# Reading an antibody interface on YrhB

Our target is YrhB, an uncharacterized protein from Escherichia coli. The site we are looking at spans strands, adjoining loops and flanking helices.

Here is the target: MITYHDAFAKANHYLDDADLPVVITLHGRFSQGWYFCFEAREFLETGDEAARLAGNAPFIIDKDSGEIHSLGTAKPLEEYLQDYEIKKATFGLP

And here is our starting antibody Fv: VH: EVQLVQSGAEVKKPGESLKISCKGSGYIFLSYHIGWVRQMPGKGLEWMGIIIPLLSSTRYSPSFQGQVTISADKSITTAYLQWSSLKASDTAMYYCAREEPSIFPGFAHWGQGTLVTVSS VL: DIVMTQTPLSSPVTLGQPASISCRSSQSLVSELGETDLYWLQQRPGQPPRLLIYEASYRLSGVPDRFSGSGAGTDFTLKISRVEAEDVGVYYCMQDFQRPATFGGGTKVEIK

Predicted complex (target, then binder):
């Protein structure tokens, strides 16, 4: 099981690979690890809606594997987290 | 340097309205949350609630639900705490604090406080 | 709501001597991920609160190493190894495991 500090560092490294500067806007715990939401730095600093990201799906870091799993944007974050929890409990995902 | 600057002390009468402010600077305002904490004279600290400015989302302690309104103006990086009708029991020091979007550290940055005195 | 109980209410201490402050929560503050949402704050006379310790034992940058936090589950301790004049004030434990966040009643550290 990895620590929060390791997960947070991994999330930032993952986001550093983005084509434009992004910032974590919200994150927290769920039963299988940590979730992360992010947005364009330019949007956050200027309020310019044209700078807002499209398709910036939240992602999680699994507490056991340390792997990043992108979620989706079609439904509330909490439903994606529940789906992940169920799938992991049923199929033994990492 | 991260700063939270609060509006000045207020002297009010019961029944009056009041809105106090907390202006954040030195950081990306929309990346962080602002919490409000009450300290009654000679007493400890009480968490009142939080705003997530990016989402315009608020949560209140049950003790303060319906008693105050927390809001923010993103364009001037300012959070607000507001009463529609003050009571003498609202006399207290009020602090804003920046809550990290991360789990740690919690309340690392505090405003200087706003003293509110409500007396007839 | 999680109740936070601090002892003692007042801790008069001779300069250079240690102080120990206890905090007990009404339920475990340990998350499903093994993290402990316990914080220690200092409030000097006439000043806003100042964060000292997060996650029960991690010192915030700029906090002197004479401050240390320990404990797990429901029982936590803040220690000051050698009290200095600038350490006078009220110390609070706080939990952010479950909303609303709640504070202990405070412990006044003063020089005798």
């Amino acid at each position: 099981m990895i620590t929060y500090h390791d997960a947070f560092a991994k999330a930032n490294h993952y986001l550093d690979d983005a084509d434009l500067p992004v910032v974590i806007t919200l994150h927290g715990r769920f039963s299988q690890g940590w979730y992360f939401c992010f947005e364009a730095r330019e949007f956050l600093e200027t309020g310019d809606e044209a700078a807002r990201l499209a398709g910036n799906a939240p992602f999680i870091i699994d507490k056991d594997s340390g792997e990043i799993h992108s979620l989706g944007t079609a439904k509330p974050l909490e439903e994606y987290l529940q789906d992940y929890e169920i799938k992991k409990a049923t199929f033994g995902l990492p | 340097e991260v700063q939270l600057v609060q509006s000045g002390a207020e002297v009010k009468k019961p029944g009056e309205s009041l809105k106090i402010s907390c202006k954040g600077s030195g950081y990306i305002f929309l990346s962080y949350h602002i919490g409000w904490v009450r300290q009654m004279p000679g007493k400890g600290l009480e968490w009142m609630g939080i705003i997530i400015p990016l989402l315009s989302s608020t949560r209140y302690s049950p003790s303060f639900q319906g008693q105050v309104t927390i809001s923010a103006d993103k364009s001037i990086t300012t959070a607000y705490l507001q009463w529609s009708s003050l009571k003498a029991s609202d006399t207290a020091m009020y602090y804003c604090a920046r809550e990290e979007p991360s789990i740690f550290p919690g309340f690392a940055h505090w405003g200087q406080g706003t003293l509110v005195t409500v007396s007839s | 709501d999680i109740v936070m109980t601090q002892t003692p209410l007042s801790s008069p201490v001779t300069l250079g001597q240690p102080a120990s402050i206890s905090c007990r929560s009404s339920q475990s503050l340990v998350s499903e991920l093994g993290e402990t949402d316990l914080y220690w704050l200092q409030q000097r006379p006439g000043q806003p609160p100042r964060l000292l310790i997060y996650e029960a034992s991690y010192r915030l940058s700029g906090v002197p190493d004479r401050f240390s936090g320990s404990g797990a589950g429901t029982d936590f301790t803040l220690k000051i190894s050698r009290v200095e004049a600038e350490d006078v004030g009220v110390y609070y434990c706080m939990q952010d495991f479950q909303r609303p966040a709640t504070f202990g009643g405070g412990t006044k550290v003063e020089i005798k």

Every structure and binding effect you will meet here is inferred by computation, and none is measured. Antibody residues carry H: for heavy or L: for light, and target residues have no prefix. Numbering is sequential along each chain. We compare each variant with the best design so far, the reference.

## 1. H:serine 31 to isoleucine

We begin in CDR-H1, where H:Ser31 grazes Val23, Ile24, Thr25 and Leu44. With isoleucine, the predicted classification is affinity-neutral. The larger side chain rests on Thr25 and Leu44, apparently adding too little, so we keep the starting design.

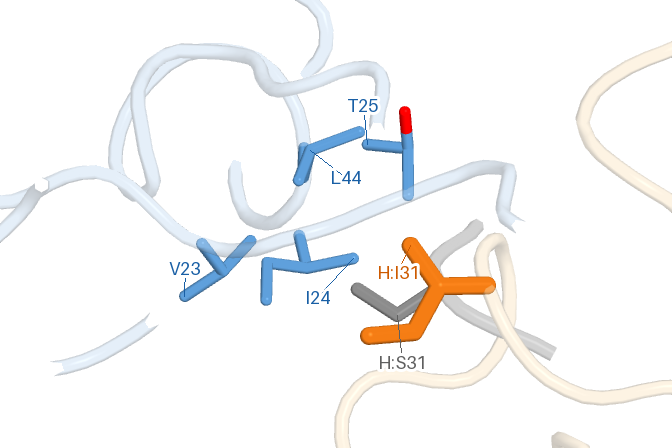
H:serine 31 (gray) to isoleucine (orange), with the target's Val23, Ile24, Thr25 and Leu44 in blue. Dashes in these pictures mark polar contacts in a single prediction; the text follows the consensus of the predictions, so the two can differ.

## 2. H:serine 31 to isoleucine and H:isoleucine 52 to tyrosine

Now we pair that swap with one at H:Ile52, which has no lasting target contact. In this variant, predicted recognition of the target is better. From CDR-H2, H:Tyr52 lies against Leu26 and hydrogen-bonds to its backbone. Since H:Ile31 alone is neutral, the tyrosine probably makes the difference. Both swaps enter the reference.

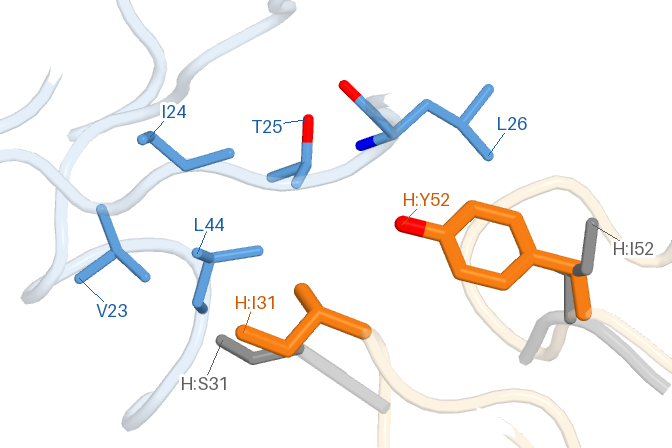
H:serine 31 to isoleucine and H:isoleucine 52 to tyrosine, with Thr25, Leu26 and Leu44.

## 3. H:isoleucine 28 to leucine

H:Ile28 leans on the helical residues Leu44 and Glu45. Leucine is expected to leave the antibody about as able to bind. It touches Val23, Arg41 and Glu45, suggesting an even trade between similar hydrophobic shapes. The reference stands.

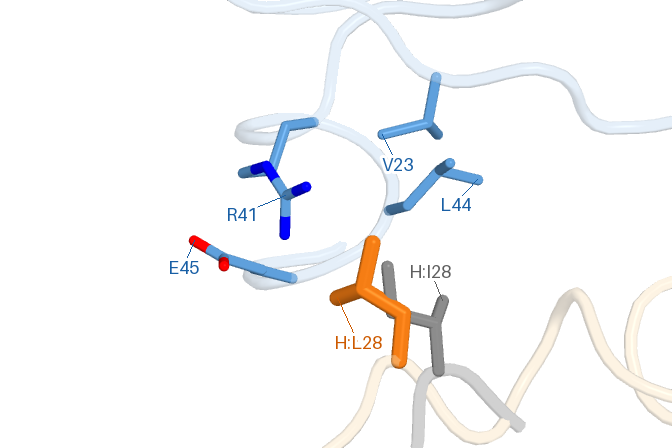
H:isoleucine 28 to leucine, with Val23, Arg41, Leu44 and Glu45.

## 4. H:histidine 33 to isoleucine and H:phenylalanine 104 to serine

H:His33 brushes Leu26, while H:Phe104, in CDR-H3, meets Tyr4, Phe8 and His27. This double mutant is computed to be affinity-neutral. H:Ile33 makes no stable contact, and H:Ser104 keeps only Tyr4. H:Pro101 gains contacts with Tyr4 and Phe8, perhaps compensating. We keep neither swap.

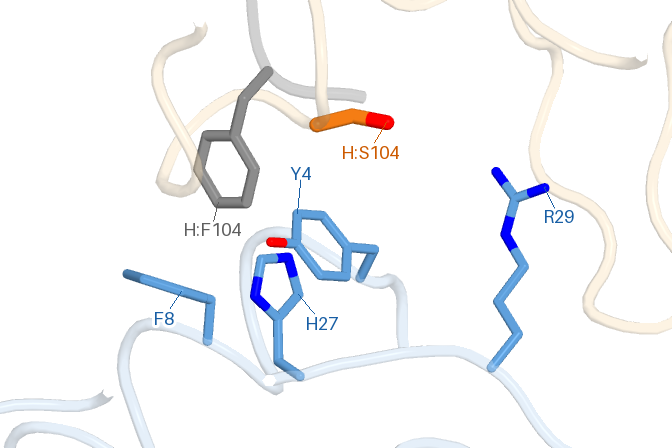
H:phenylalanine 104 to serine, with Tyr4, Phe8, His27 and Arg29.

## 5. L:glutamate 55 to leucine

Over in CDR-L2, L:Glu55 only just reaches His5. With leucine, modelled recognition is better, and the swap joins the reference. Leucine itself merely skims Arg29, so the benefit may be indirect: H:Pro101 engages Tyr4 and Phe8, and H:Ile28 reaches Val23. Similar shifts accompany neutral variants, however, so the contacts leave this gain unexplained.

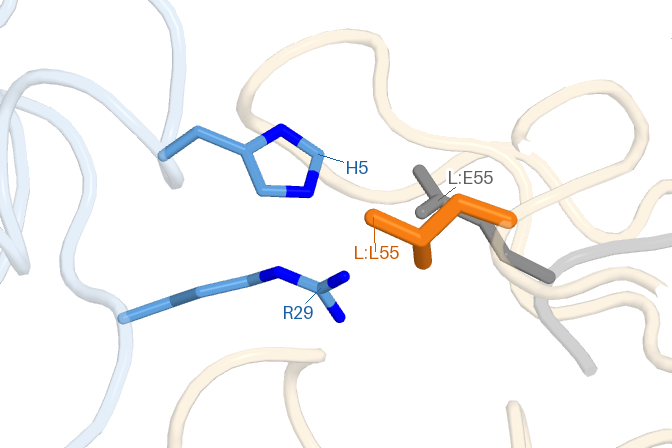
L:glutamate 55 to leucine, with His5 and Arg29.

## 6. H:proline 101 to leucine

H:Pro101 sits against Phe8, and its backbone hydrogen-bonds to Tyr4. Leucine is predicted to leave binding much as it is. Both interactions survive, which may explain the tolerance, and an added contact with His27 brings no clear benefit. Proline stays.

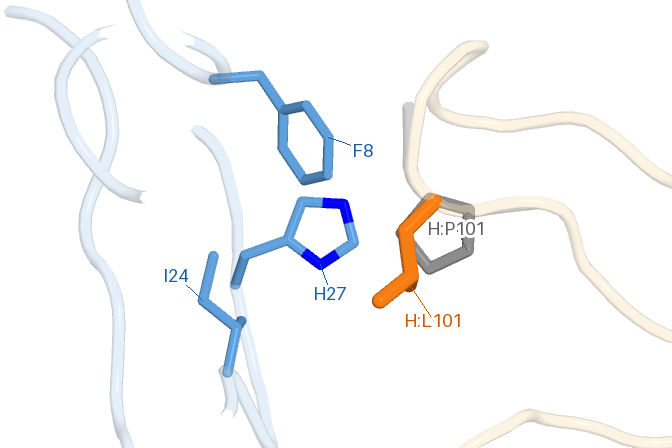
H:proline 101 to leucine, with Phe8, Ile24 and His27.

## 7. L:glutamate 32 to tyrosine

In CDR-L1, L:Glu32 rests on the loop residue Phe30. For tyrosine, the predicted classification is affinity-reducing. Yet it touches Arg29, Phe30 and Ser31, hydrogen-bonding to the backbone of the first two. H:Ile28 loses Val23, but the contacts offer no clear explanation. We keep glutamate.

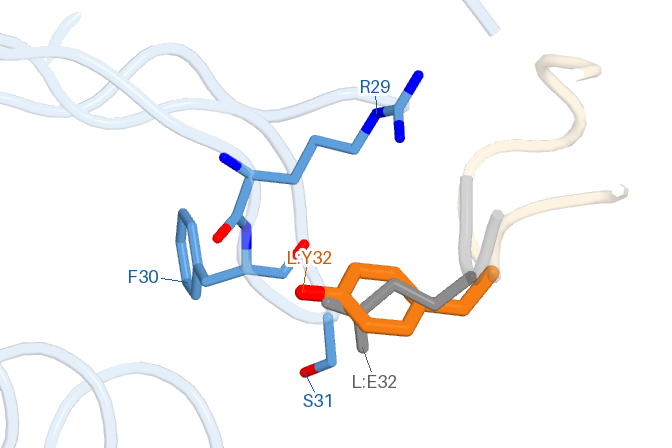
L:glutamate 32 to tyrosine, with Arg29, Phe30 and Ser31.

## 8. H:isoleucine 28 to phenylalanine

H:Ile28 now contacts Val23, Arg41, Leu44 and Glu45. In the phenylalanine variant, computed recognition is intact. The ring covers the same residues and seems to fit acceptably, although H:Ile31 and H:Tyr52 give up some packing. The reference is unchanged.

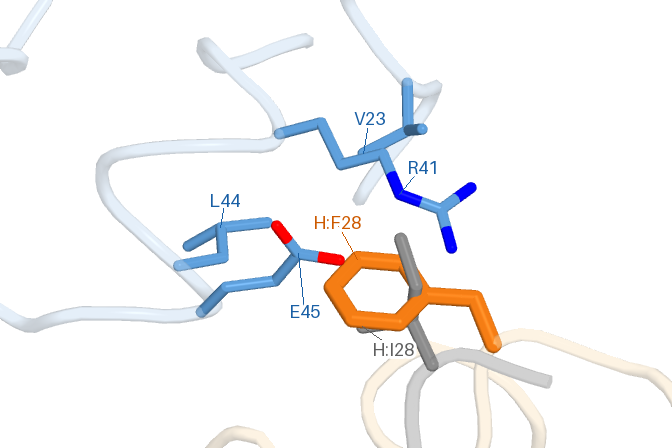
H:isoleucine 28 to phenylalanine, with Val23, Arg41, Leu44 and Glu45.

## 9. H:phenylalanine 104 to leucine and L:leucine 33 to tryptophan

H:Phe104 lies across Tyr4, His27, Gly28 and Arg29, while L:Leu33 meets Arg29, Gly33, Trp34 and Lys63. Together, these swaps are expected to leave the antibody far less able to bind. H:Leu104 loses Gly28 and Arg29, and L:Trp33 spreads along the target loop as its neighbours lose packing. Crowding is plausible, but we cannot separate the swaps, and both are dropped.

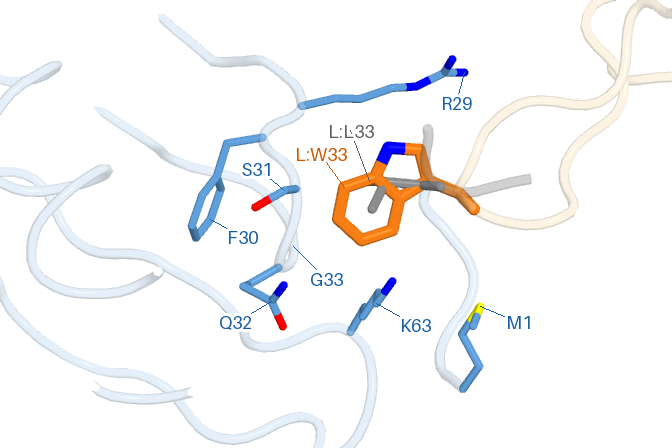
L:leucine 33 to tryptophan, with Arg29 through Gly33 and Lys63.

## 10. H:phenylalanine 104 to tyrosine and L:serine 31 to glutamine

Here the same phenylalanine changes alongside L:Ser31, which also touches Arg29. The pair is computed to be slightly affinity-reducing. Both new residues preserve their packing, and tyrosine adds a hydrogen bond to the Arg29 backbone. Elsewhere, H:Ile28 loses Val23 and Arg41, which might outweigh that bond. Neither swap can be singled out, and neither is kept.

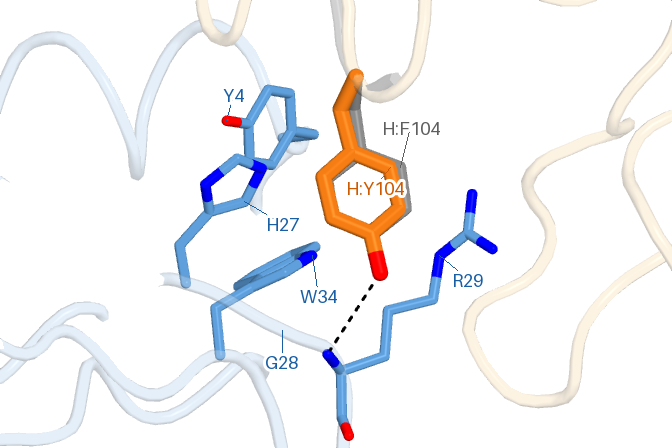
H:phenylalanine 104 to tyrosine, with Tyr4, His27, Gly28 and Arg29.

## 11. H:isoleucine 31 to glutamate

H:Ile31 nestles among Val23, Thr25 and Leu44. With glutamate, predicted recognition is far poorer. The antibody's placement becomes too uncertain for us to read contacts. Since uncharged serine and isoleucine both fit, the likely problem is burying a charge against a largely nonpolar patch. Isoleucine stays.

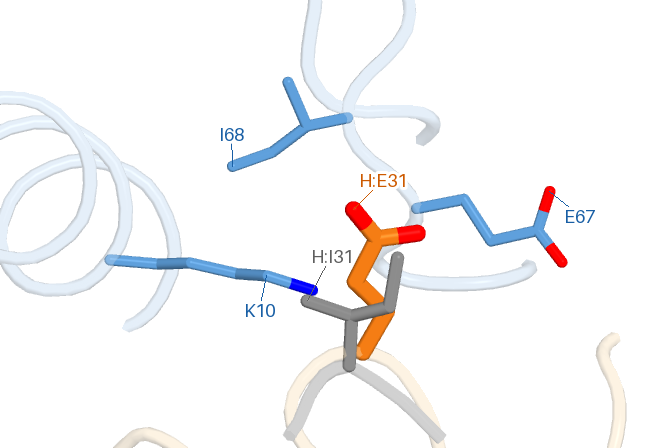
H:isoleucine 31 to glutamate, with the reference overlaid on the variant's pose and Lys10, Glu67 and Ile68 drawn.

## 12. L:glutamate 35 to methionine

L:Glu35 forms a salt bridge with Arg29 and hydrogen-bonds to the Tyr4 backbone. Methionine is expected to leave the antibody much less able to bind. It lies against Tyr4, Arg29 and Trp34 but makes neither polar interaction, and packing is apparently a poor substitute. We retain glutamate.

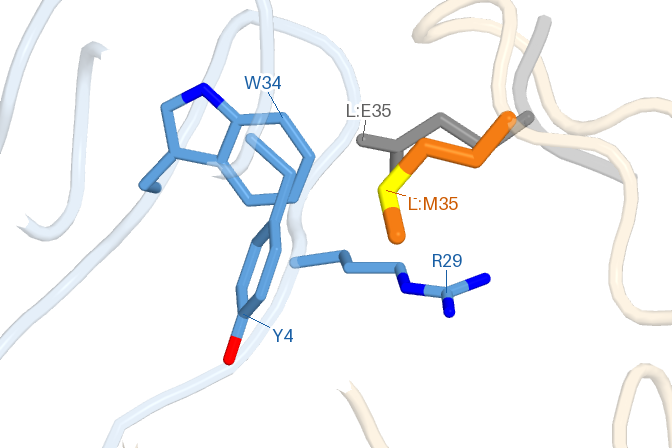
L:glutamate 35 to methionine, with Tyr4, Arg29 and Trp34.

## 13. L:tyrosine 58 to asparagine

L:Tyr58, in CDR-L2, rests against His5. The asparagine mutant is predicted to be affinity-neutral. It has no persistent target contact, suggesting that the ring's packing contributes little. The reference holds.

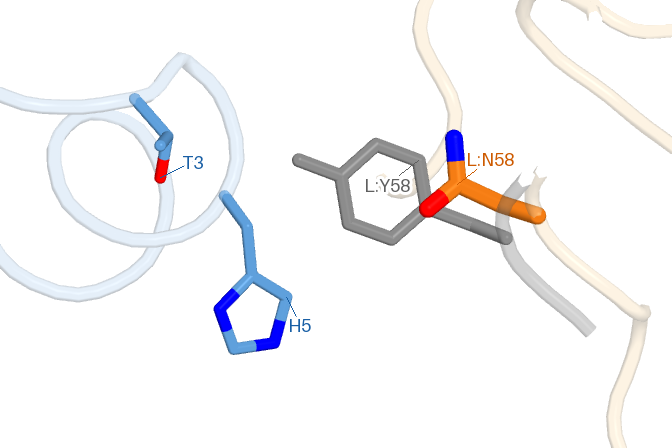
L:tyrosine 58 to asparagine, with Thr3 and His5.

## 14. H:isoleucine 28 to tryptophan

We return to H:Ile28, on Val23, Arg41, Leu44 and Glu45. With tryptophan, modelled recognition is far poorer. Those partners remain, but H:Ile31 loses Thr25 and Leu44, and H:Leu54 loses Leu44. Phenylalanine causes some of the same losses harmlessly, so our best inference is that tryptophan exceeds a size limit. We keep isoleucine.

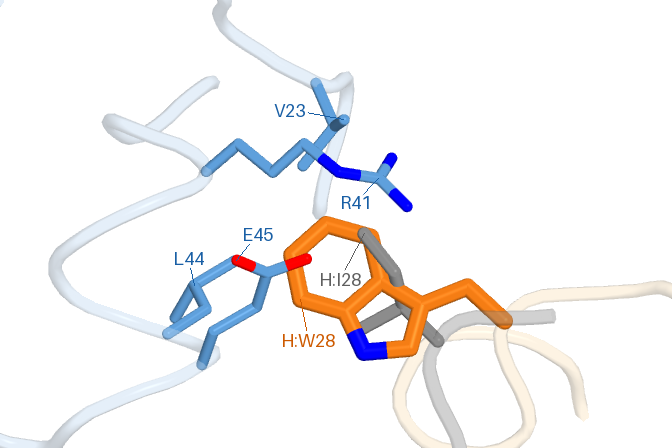
H:isoleucine 28 to tryptophan, with Val23, Arg41, Leu44 and Glu45.

## 15. H:phenylalanine 104 to glutamine

This time H:Phe104, spanning Tyr4 and His27 through Arg29, changes alone. Glutamine is predicted to leave the antibody less able to bind. It loses His27 and Gly28, and L:Leu33 loses Lys63. Lost packing may be responsible, though variant 4 tolerates serine here with another swap and an earlier reference, so context seems to matter. Phenylalanine stays.

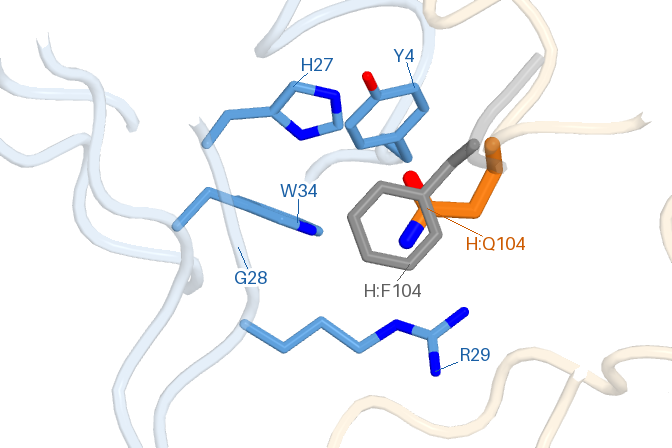
H:phenylalanine 104 to glutamine, with Tyr4, His27, Gly28 and Arg29.

## 16. H:proline 105 to asparagine

Next door, H:Pro105 has no sustained contact with the target. In the asparagine variant, predicted recognition is better, making it the reference. Asparagine only grazes His27, but the backbone of H:Phe104 now hydrogen-bonds to that histidine. Removing proline's constraint may let the loop settle into this arrangement.

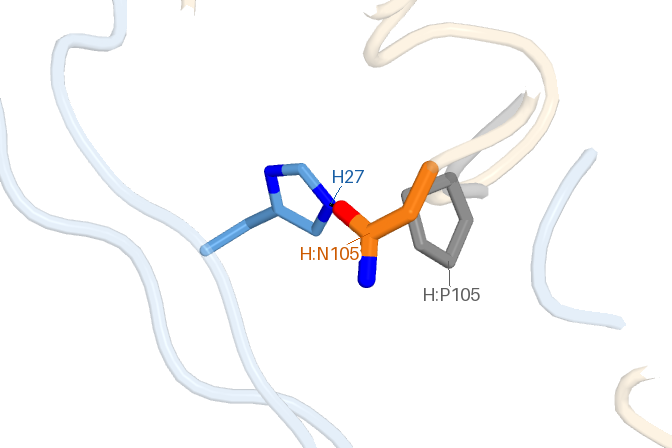
H:proline 105 to asparagine, with His27.

## What YrhB wants from a binder

The best design combines H:Ile31, H:Tyr52, H:Asn105 and L:Leu55. It is predicted to bind far better than the start, with a confidently modelled interface.

Here is its sequence: VH: EVQLVQSGAEVKKPGESLKISCKGSGYIFLIYHIGWVRQMPGKGLEWMGIIYPLLSSTRYSPSFQGQVTISADKSITTAYLQWSSLKASDTAMYYCAREEPSIFNGFAHWGQGTLVTVSS VL: DIVMTQTPLSSPVTLGQPASISCRSSQSLVSELGETDLYWLQQRPGQPPRLLIYLASYRLSGVPDRFSGSGAGTDFTLKISRVEAEDVGVYYCMQDFQRPATFGGGTKVEIK

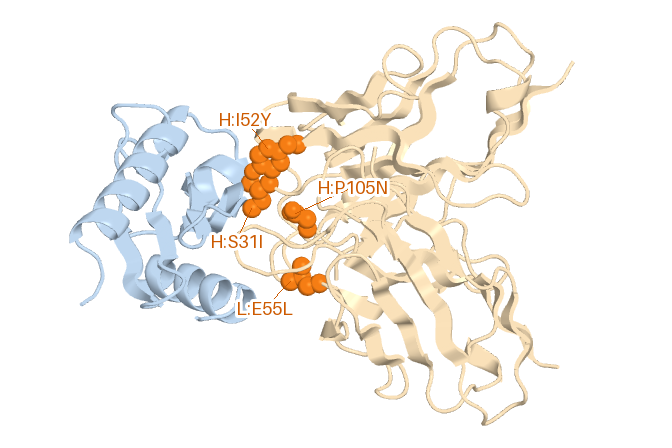
The whole final complex, with YrhB pale blue, the antibody pale orange and side chains that differ from the start as orange spheres.

So what do the predictions favor? Around Val23, Thr25 and Leu44, they favor hydrophobic packing from H:Ile28, H:Leu30, H:Ile31 and H:Leu54. Along the strand, they favor aromatic rings and hydrogen bonds: H:Tyr52 covers Leu26 and, in the final model, bonds to the Thr25 backbone, while H:Phe104 spans Tyr4 and His27 through Arg29. Nearby, proline or leucine at H:101 serves Tyr4 and Phe8.

At Arg29, they favor acidic partners, L:Glu35 and L:Asp37, with L:Ser31 and L:Leu33 alongside. At the margins, they prefer asparagine to proline at H:105 and leucine to glutamate at L:55.

They argue against a negative charge at H:31, tryptophan at H:28, glutamine at H:104, tyrosine at L:32 and trading the L:Glu35 salt bridge for packing. In these models, touching more of YrhB is no guarantee of binding it better.